# Side-chain replacements in a minibinder against ribosomal protein bS6

The surface that this minibinder covered on bacterial small ribosomal subunit protein bS6 consisted mainly of β-strands, with a helix and loops alongside. It offered leucine, valine and aromatic side chains amid glutamates, lysines and an arginine.

Target sequence: MRVYELVLVLKTSLSETNRKKLLETIKGFLPDFKIVKEEEWGQKPLAYSITREIAGYYLNWVFELKGELPKDFEKKLITNDNILRHLLLKKK

Starting binder, 87 residues: SPEERAALESLGNIVAIGLAIVRAFEAAGDLARAEKIKSIFREVLEALRSGASFASVRNEYFGPDPPAANPPKSREELIRRIEELLQ

The two are predicted to dock like this:
């Protein structure tokens, strides 16, 4: 078992409905995982512009993964226009 | 080596993202979360100063990530970027 922490910074232009759909899509990228903690930190100003955005919607997941992280997981996050940034940390 | 160069470039991207997140938490007054992120980068800094390979640091602390648009060109430059994050 490996524990990960994922910080997501999403476009604030996403509706609540579309944000929920995006989060379910992201969860679908992970096989056999268990959410340990899920927090919505809400809209916060960006310290600097990201693609002309001045604010982001922040979320934090802590999850356990039974197997290895899929090789393409972070690539799928990077290619999604609604995800401004992510930070994936491995916990010991 | 090509693997070390790729890891260095990936770490550059990871540090840029970490800095942005830390600064956003600090601006919002959420110093506890900023410190949580910083503590990981302090460990990374110590490992890099001890000569750890870029690939080992990337694999130990982070998921796989693509190279930065403006990657660091040396271990010392990567260290300086992490030191900025920790300020």
């Amino acid at each position: 078992m490996r524990v990960y922490e994922l910080v997501l910074v999403l476009k604030t232009s996403l509706s609540e409905t579309n944000r929920k759909k995006l989060l379910e899509t992201i969860k679908g990228f992970l096989p056999d995982f268990k959410i340990v903690k899920e927090e919505e930190w809400g809209q916060k100003p960006l310290a600097y512009s990201i693609t002309r955005e001045i604010a982001g919607y922040y979320l934090n997941w802590v999850f356990e993964l039974k197997g290895e992280l899929p090789k393409d997981f972070e690539k799928k996050l990077i290619t999604n226009d609604n995800i401004l940034r992510h930070l994936l940390l491995k916990k010991k | 080596s090509p693997e070390e160069r790729a890891a260095l470039e990936s770490l550059g991207n990871i540090v840029a993202i970490g800095l942005a997140i830390v600064r956003a938490f600090e601006a919002a007054g959420d110093l506890a979360r900023a410190e949580k992120i910083k503590s990981i980068f302090r460990e990374v800094l110590e490992a890099l100063r001890s000569g750890a390979s870029f690939a080992s640091v990337r694999n130990e602390y982070f998921g796989p990530d693509p190279p930065a648009a403006n990657p660091p060109k040396s271990r010392e430059e990567l260290i300086r970027r992490i030191e900025e994050l920790l300020q």

All structures and binding outcomes described here came from computation, not from experiment.

In the starting model, the binder's first two helices lay against the target's strands. Its third helix formed hydrogen bonds involving the backbone at target Lys90, and the following loop reached the target helix carrying Glu74 and Ile78. Each mutant was compared with the parent sequence, meaning the best design up to that point. All replacements were in the binder.

## Arg33 to His and Gly63 to Ser

Arg33, in the second helix, formed a salt bridge with target Glu39 and rested against target Trp41, while Gly63, in the loop, grazed target Glu74 and Leu88. Replacing both was predicted to be tolerated, and the parent sequence was kept. His33 stayed against Trp41 and hydrogen-bonded to it, and Ser63 hydrogen-bonded to Glu74. These bonds may have offset the lost salt bridge, or the bridge may have mattered little.

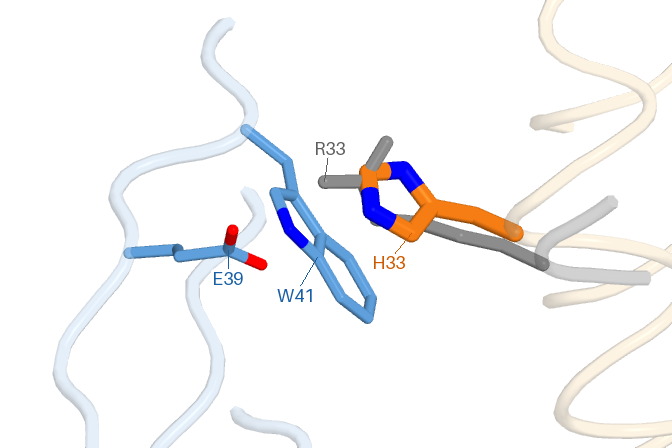
Arg33 to His near target Glu39 and Trp41, with the old side chain gray, the new one orange and target residues blue. Here and below, any dashes link polar atoms that lie close in one sampled model; a bond that most other predictions lack is treated as absent in the text.

## Arg33 to Leu

This mutant put a hydrophobic side chain where arginine had met target Glu39 and Trp41. The modelled interface neither improved nor deteriorated appreciably. Leu33 still touched Trp41, and target Lys44 gained a contact with binder Phe25 and a salt bridge with binder Asp30, while binder Ile17 left target Arg85. Gains and losses apparently balanced.

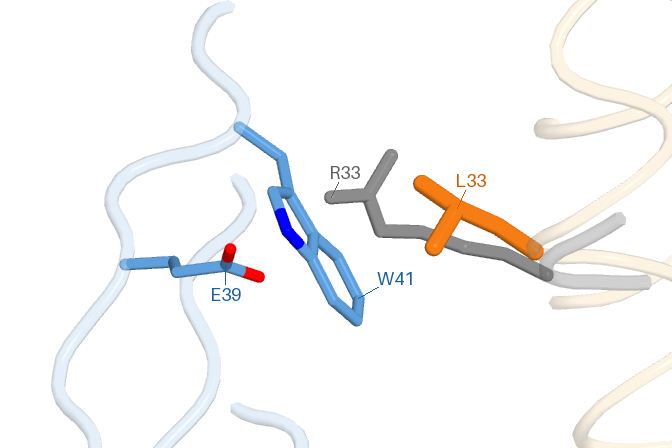
Arg33 to Leu beside target Glu39 and Trp41.

## Arg33 to Ile and Tyr61 to Glu

Arg33, the partner of target Glu39 and Trp41, was next replaced along with Tyr61, a third-helix residue whose backbone hydrogen-bonded to that of target Lys90. The pair was predicted to be damaging. The binder could not be placed reliably, leaving its new contacts unknown. Since position 33 had accepted other residues, Glu61 was the likelier cause, although it was not tested alone.

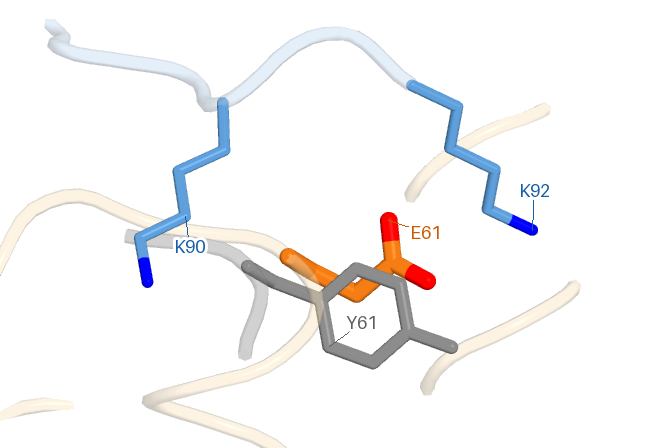
Tyr61 to Glu with target Lys90 and Lys92.

## Ile37 to Leu and Phe62 to Glu

Ile37, in the second helix, made only marginal contact with target Leu87 and Leu89, whereas Phe62, in the loop, lay against Leu89. With both replaced, the modelled interface deteriorated, and no dependable arrangement of the complex emerged. Putting a carboxylate against a leucine plausibly cost more than exchanging isoleucine for its isomer, but the effects were not separated.

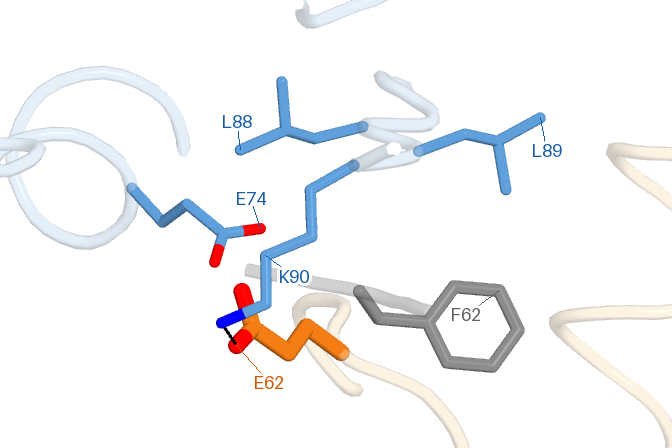
Phe62 to Glu among target Glu74, Leu88, Leu89 and Lys90.

## Gly63 to Arg

Here the loop glycine that skimmed target Glu74 and Leu88 received a long, charged side chain. This was predicted to be damaging, and the binder's position became uncertain. Because serine had been accepted, limited room seemed a better explanation than a strict need for glycine.

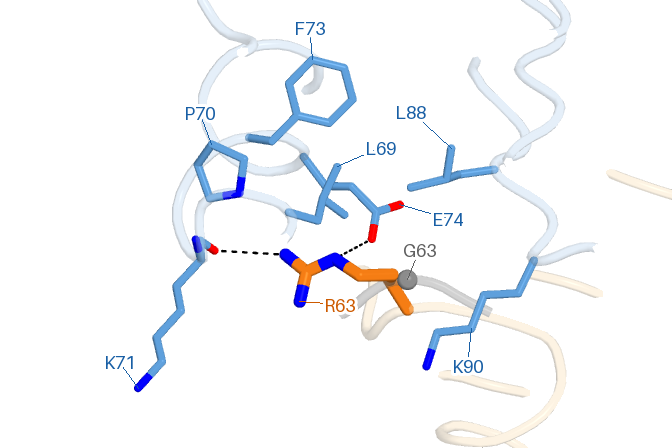
Gly63 to Arg, with nearby target residues including Lys71, Glu74, Leu88 and Lys90.

## Arg33 to Ser

A short polar residue replaced the arginine that reached target Glu39 and Trp41. The replacement was predicted to be tolerated, though it was not carried forward. Ser33 retained only a faint contact with Glu39, and binder Lys36 now lay near target Lys37 instead of target Lys91. Losing both of arginine's interactions without penalty suggested that position 33 contributed little.

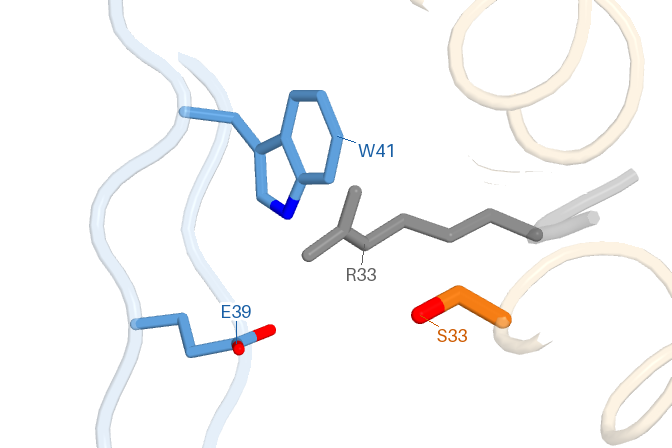
Arg33 to Ser next to target Glu39 and Trp41.

## Tyr61 to Trp and Phe62 to Gln

Two neighbors changed together: Tyr61, bonded through its backbone to target Lys90, and Phe62, which covered target Leu89. The modelled interface deteriorated, and the complex was too uncertain for contacts to be read. Glutamine may have been too polar for the leucine, or tryptophan too bulky to preserve the backbone pairing.

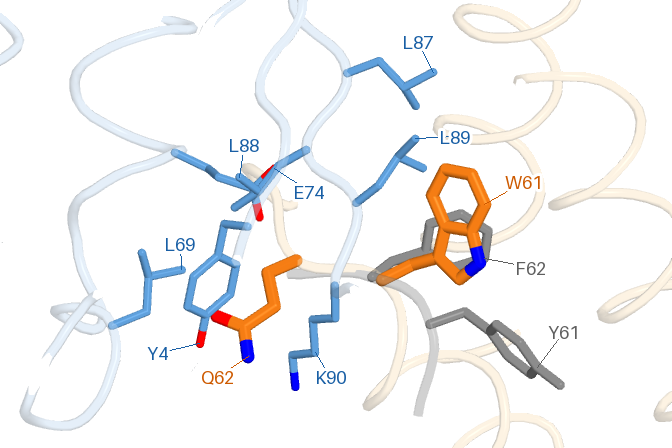
Tyr61 to Trp and Phe62 to Gln, overlaid on the parent's pose, near target Leu87, Leu88, Leu89 and Lys90.

## Ala20 to Lys

Ala20, in the first helix, sat just within reach of target Ala47, Tyr48 and Tyr58. Lysine left the modelled interface about as favorable as before, so the parent sequence stood. Its longer chain lay along target Tyr48 and Arg85, but repulsion from the positively charged arginine may have cancelled the benefit of that packing.

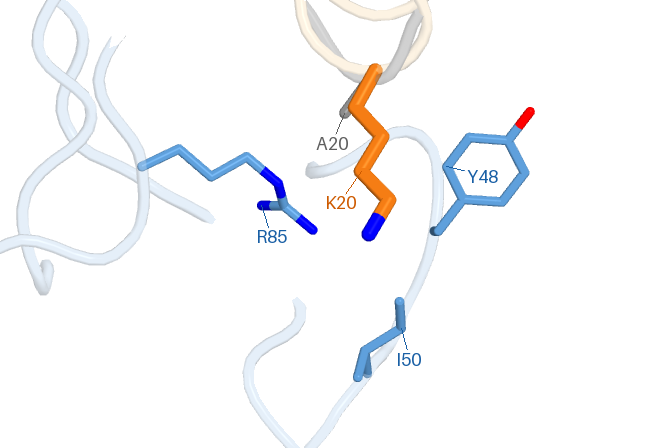
Ala20 to Lys with target Tyr48, Ile50 and Arg85.

## Gly63 to Trp

The largest side chain was introduced at Gly63, which had lightly touched target Glu74 and Leu88. The prediction was that this was damaging, and it yielded no trustworthy placement of the binder. Together with the serine and arginine mutants, it suggested that this part of the loop had space only for small residues.

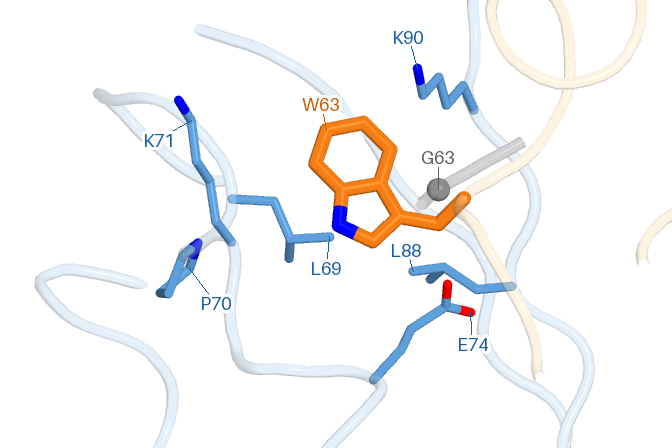
Gly63 to Trp, with surrounding target residues including Leu69, Lys71, Glu74 and Leu88.

## Ile40 to Ala and Asp65 to Met

Ile40, in the second helix, leaned on target Leu89, and Asp65, in the loop, held its negative charge close to target Glu74. When both were replaced, the modelled interface improved greatly, and this mutant became the parent sequence.

Ala40 still touched Leu89, Met65 settled against target Ile78 and His86, and binder Phe41 gained contact with target Leu87. Methionine probably helped by exchanging charge repulsion for nonpolar packing, while the smaller alanine may have let the second helix sit closer. This mutant alone could not divide the credit.

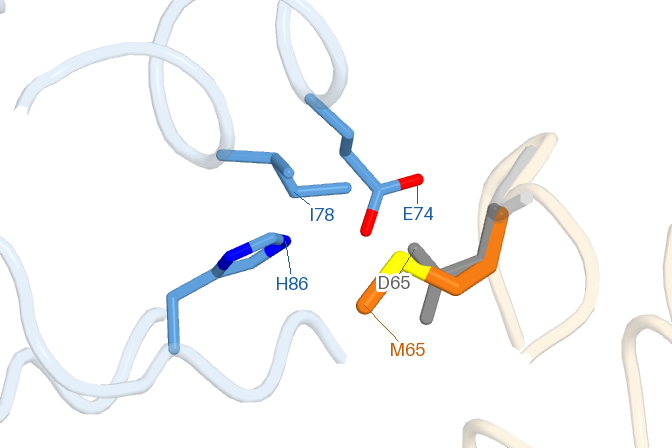
Asp65 to Met beside target Glu74, Ile78 and His86.

## Lys36 to His and Phe62 to Asp

In the new parent sequence, Lys36 of the second helix formed a salt bridge with target Glu5, close to target Lys91. Phe62 contacted target Leu89 and made a backbone hydrogen bond to target Lys90. The double replacement was predicted to be severely damaging.

His36 hydrogen-bonded to Glu5, but Asp62 found no lasting partner. Binder Asn59 and Tyr61 lost their bonds to Lys90, and binder Ile37 left target Leu87. New contacts, including a salt bridge from binder Glu60 to Lys90, did not compensate. Removing the phenyl ring probably loosened the adjacent backbone pairing, although His36 could have contributed.

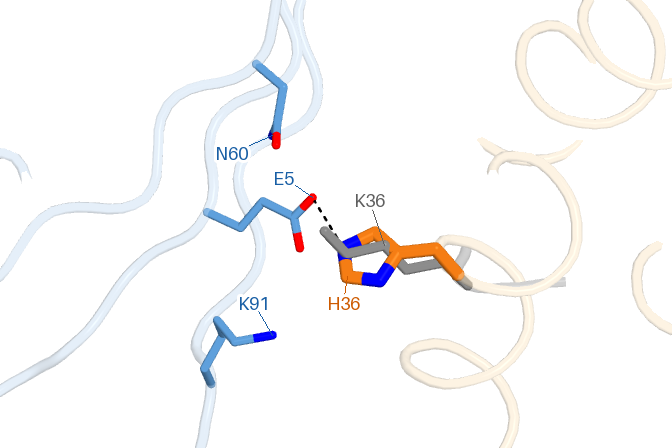
Lys36 to His with target Glu5, Asn60 and Lys91.

## Pro66 to Ile

Pro66, in the loop, rested on target Ile78. With isoleucine there, the modelled interface deteriorated sharply. Ile66 still reached Ile78, and binder Ile17 lost contact with target Leu87, which hardly explained so large an effect. Proline's ring restricts the backbone and may have held the loop in a suitable shape.

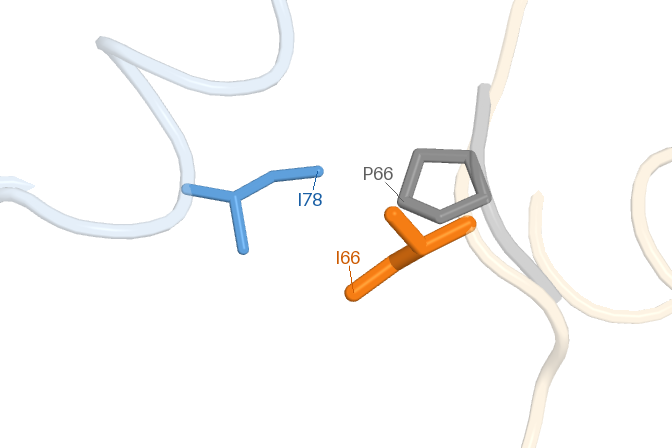
Pro66 to Ile next to target Ile78.

## Tyr61 to Gln and Phe62 to Trp

Both original residues made backbone hydrogen bonds to target Lys90, and Phe62 also lay over target Leu89. Their replacement was predicted to be highly damaging, with no well-defined complex to inspect. Keeping an aromatic residue at position 62 was thus insufficient in this pair, perhaps because tryptophan fitted poorly or because the tyrosine ring also mattered.

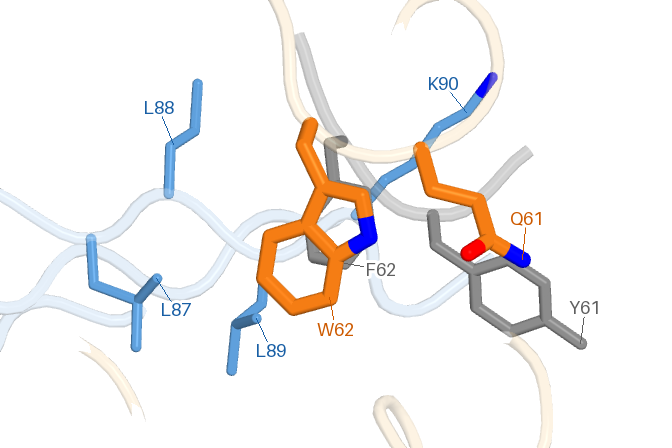
Tyr61 to Gln and Phe62 to Trp along target Leu87, Leu88, Leu89 and Lys90.

## Glu60 to Ile and Tyr61 to Asp

In the third helix, Glu60 only brushed target Lys90, while Tyr61 paired with that residue's backbone. A large deterioration of the modelled interface followed, and the binder's placement was unresolved. Aspartate and the β-branched isoleucine may have distorted the helix where it presented its backbone to the target.

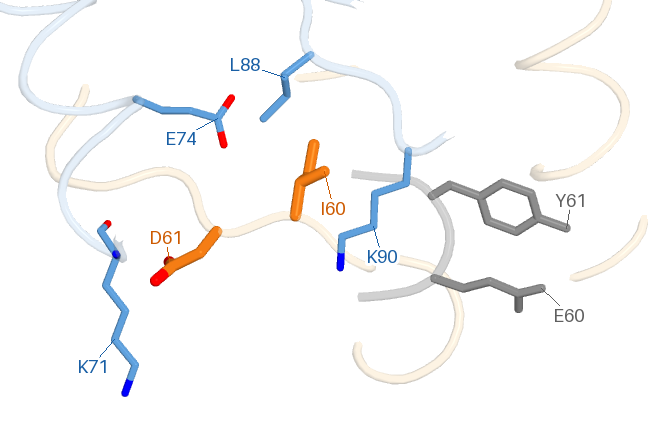
Glu60 to Ile and Tyr61 to Asp, superimposed on the parent's pose, with target Lys71, Glu74, Leu88 and Lys90.

## Met65 to Ser

This mutant shortened the methionine lying against target Ile78 and His86, leaving Ala40 in place. It was predicted to be damaging. Ser65 made no persistent contact with the target, and binder Ile17 parted from target Leu87. As serine was also uncharged, methionine seemed to supply useful packing beyond simply removing the original aspartate's charge.

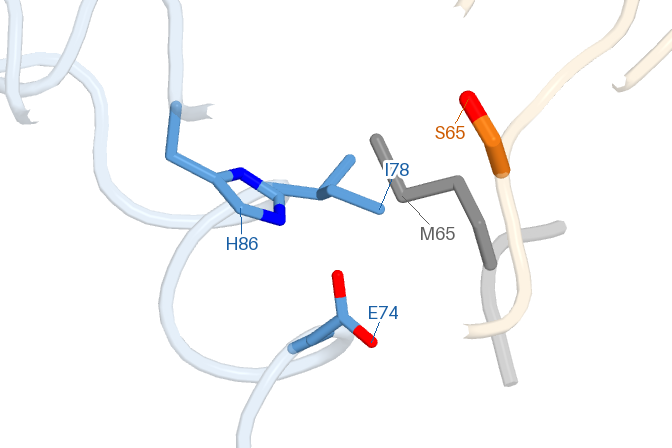
Met65 to Ser near target Glu74, Ile78 and His86.

## Ile17 to Asn and Pro66 to Phe

Ile17, in the first helix, touched target Leu87, and Pro66 touched target Ile78. The modelled interface deteriorated when the two were replaced. Asn17 hydrogen-bonded to target Arg85 and the backbone of target His86, while Phe66 lay against target Lys75 instead of Ile78. Given the earlier result at position 66, losing proline was the likelier cause, and it could have masked a benefit from asparagine.

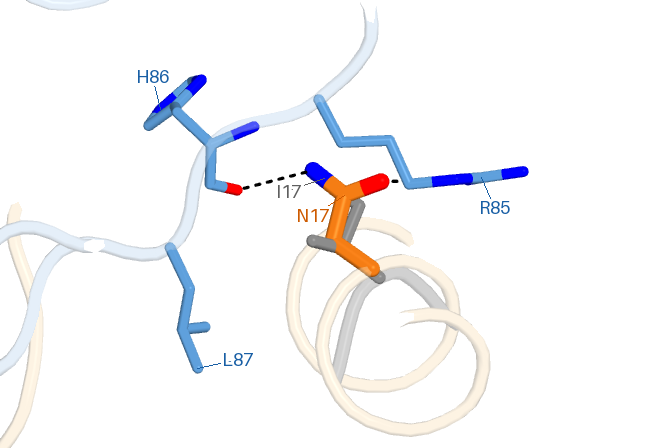
Ile17 to Asn beside target Arg85, His86 and Leu87.

## Gly18 to Glu and Ile37 to Val

Both positions faced target Leu87, which Gly18 of the first helix scarcely reached and Ile37 now contacted. The combination was predicted to be strongly damaging, and no credible binding geometry was obtained. Glutamate may have forced bulk and charge into a tight hydrophobic space, while the shorter valine may have weakened the packing.

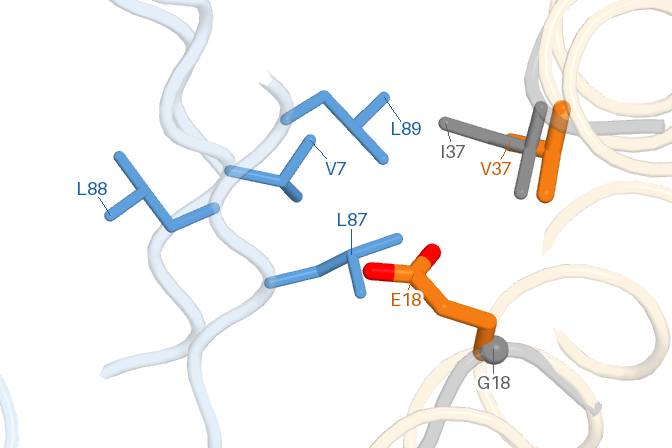
Gly18 to Glu and Ile37 to Val, laid over the parent's pose, with target Val7, Leu87, Leu88 and Leu89.

## Ile17 to Gln

Ile17, which leaned on target Leu87, was now replaced alone. Glutamine was predicted to be advantageous and was carried into the parent sequence. Gln17 hydrogen-bonded to target Arg85. Elsewhere, binder Arg23 met target Ala47, binder Phe25 met target Lys44, and binder Met65 gained a backbone hydrogen bond to target Glu74. Some packing was lost, including that of binder Ile21 on Leu87.

An amide can accept a hydrogen bond from arginine, which probably suited this site and agreed with the bond made by Asn17. The more distant adjustments may also have helped.

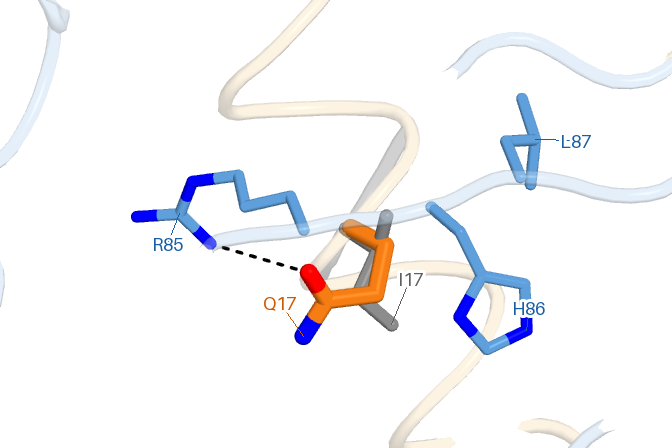
Ile17 to Gln with target Arg85, His86 and Leu87.

## Ala16 to Gln

Ala16, in the first helix, made a glancing contact with target Arg85. Its replacement was predicted to be tolerated, without a gain that would change the parent sequence. Gln16 engaged Arg85 no more than alanine had, perhaps because it pointed mostly into solvent. Binder Arg23 lost contact with target Ala47, and binder Glu43 lost a salt bridge with target Lys92, at little apparent cost.

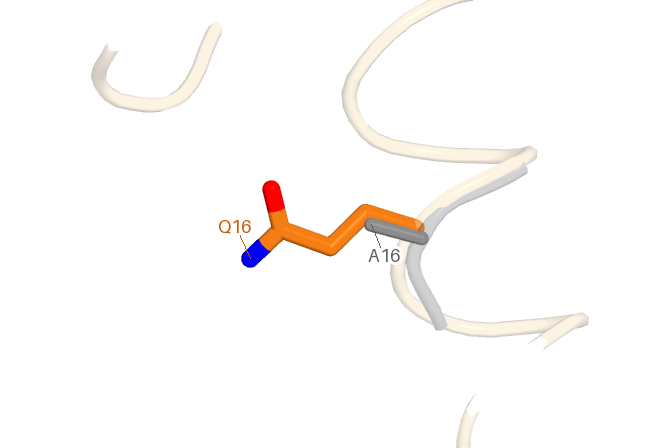
Ala16 to Gln, with no target residue near enough to be drawn.

## The design with Ile17 to Gln, Ile40 to Ala and Asp65 to Met

The best design of the series carried these three replacements. Its modelled interface was greatly improved over that of the starting binder and was predicted with confidence.

Final sequence: SPEERAALESLGNIVAQGLAIVRAFEAAGDLARAEKIKSAFREVLEALRSGASFASVRNEYFGPMPPAANPPKSREELIRRIEELLQ

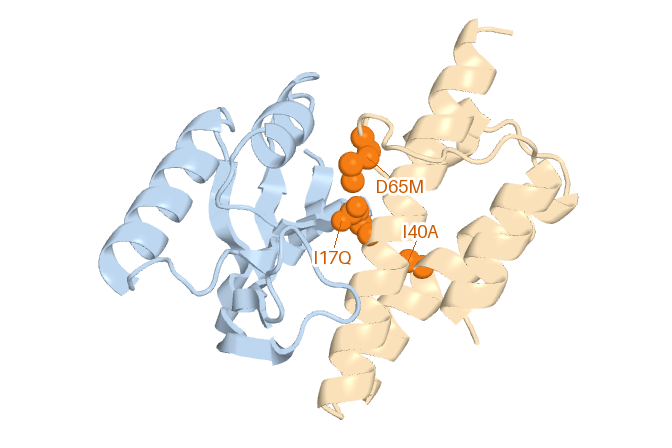
The whole final complex, with the target pale blue, the binder pale orange and the side chains that differ from the start as orange spheres.

## What the predictions favored against bS6

The predictions favored hydrophobic cover for the target's strands. In the final model, binder Ile21 met target Val7, binder Phe25 met target Trp41 and Tyr58, binder Ile37 and Phe41 met target Leu87, and binder Phe62 met target Leu89. Alanine sufficed at binder position 40. Binder Tyr61, paired with the backbone of target Lys90, and its neighbor Phe62 appeared best retained: every mutant that altered either was predicted to be damaging, although neither was replaced alone.

Around this center, the models preferred glutamine at binder position 17 to bond with target Arg85, methionine at 65 near target His86, and proline at 66 against target Ile78. Binder positions 16, 20 and 33 allowed some variation. The predictions argued against large residues at binder position 63, a short polar or acidic residue at 65, and loss of Pro66. On the weaker evidence of paired replacements, they also disfavored acidic side chains at binder positions 18, 61 and 62.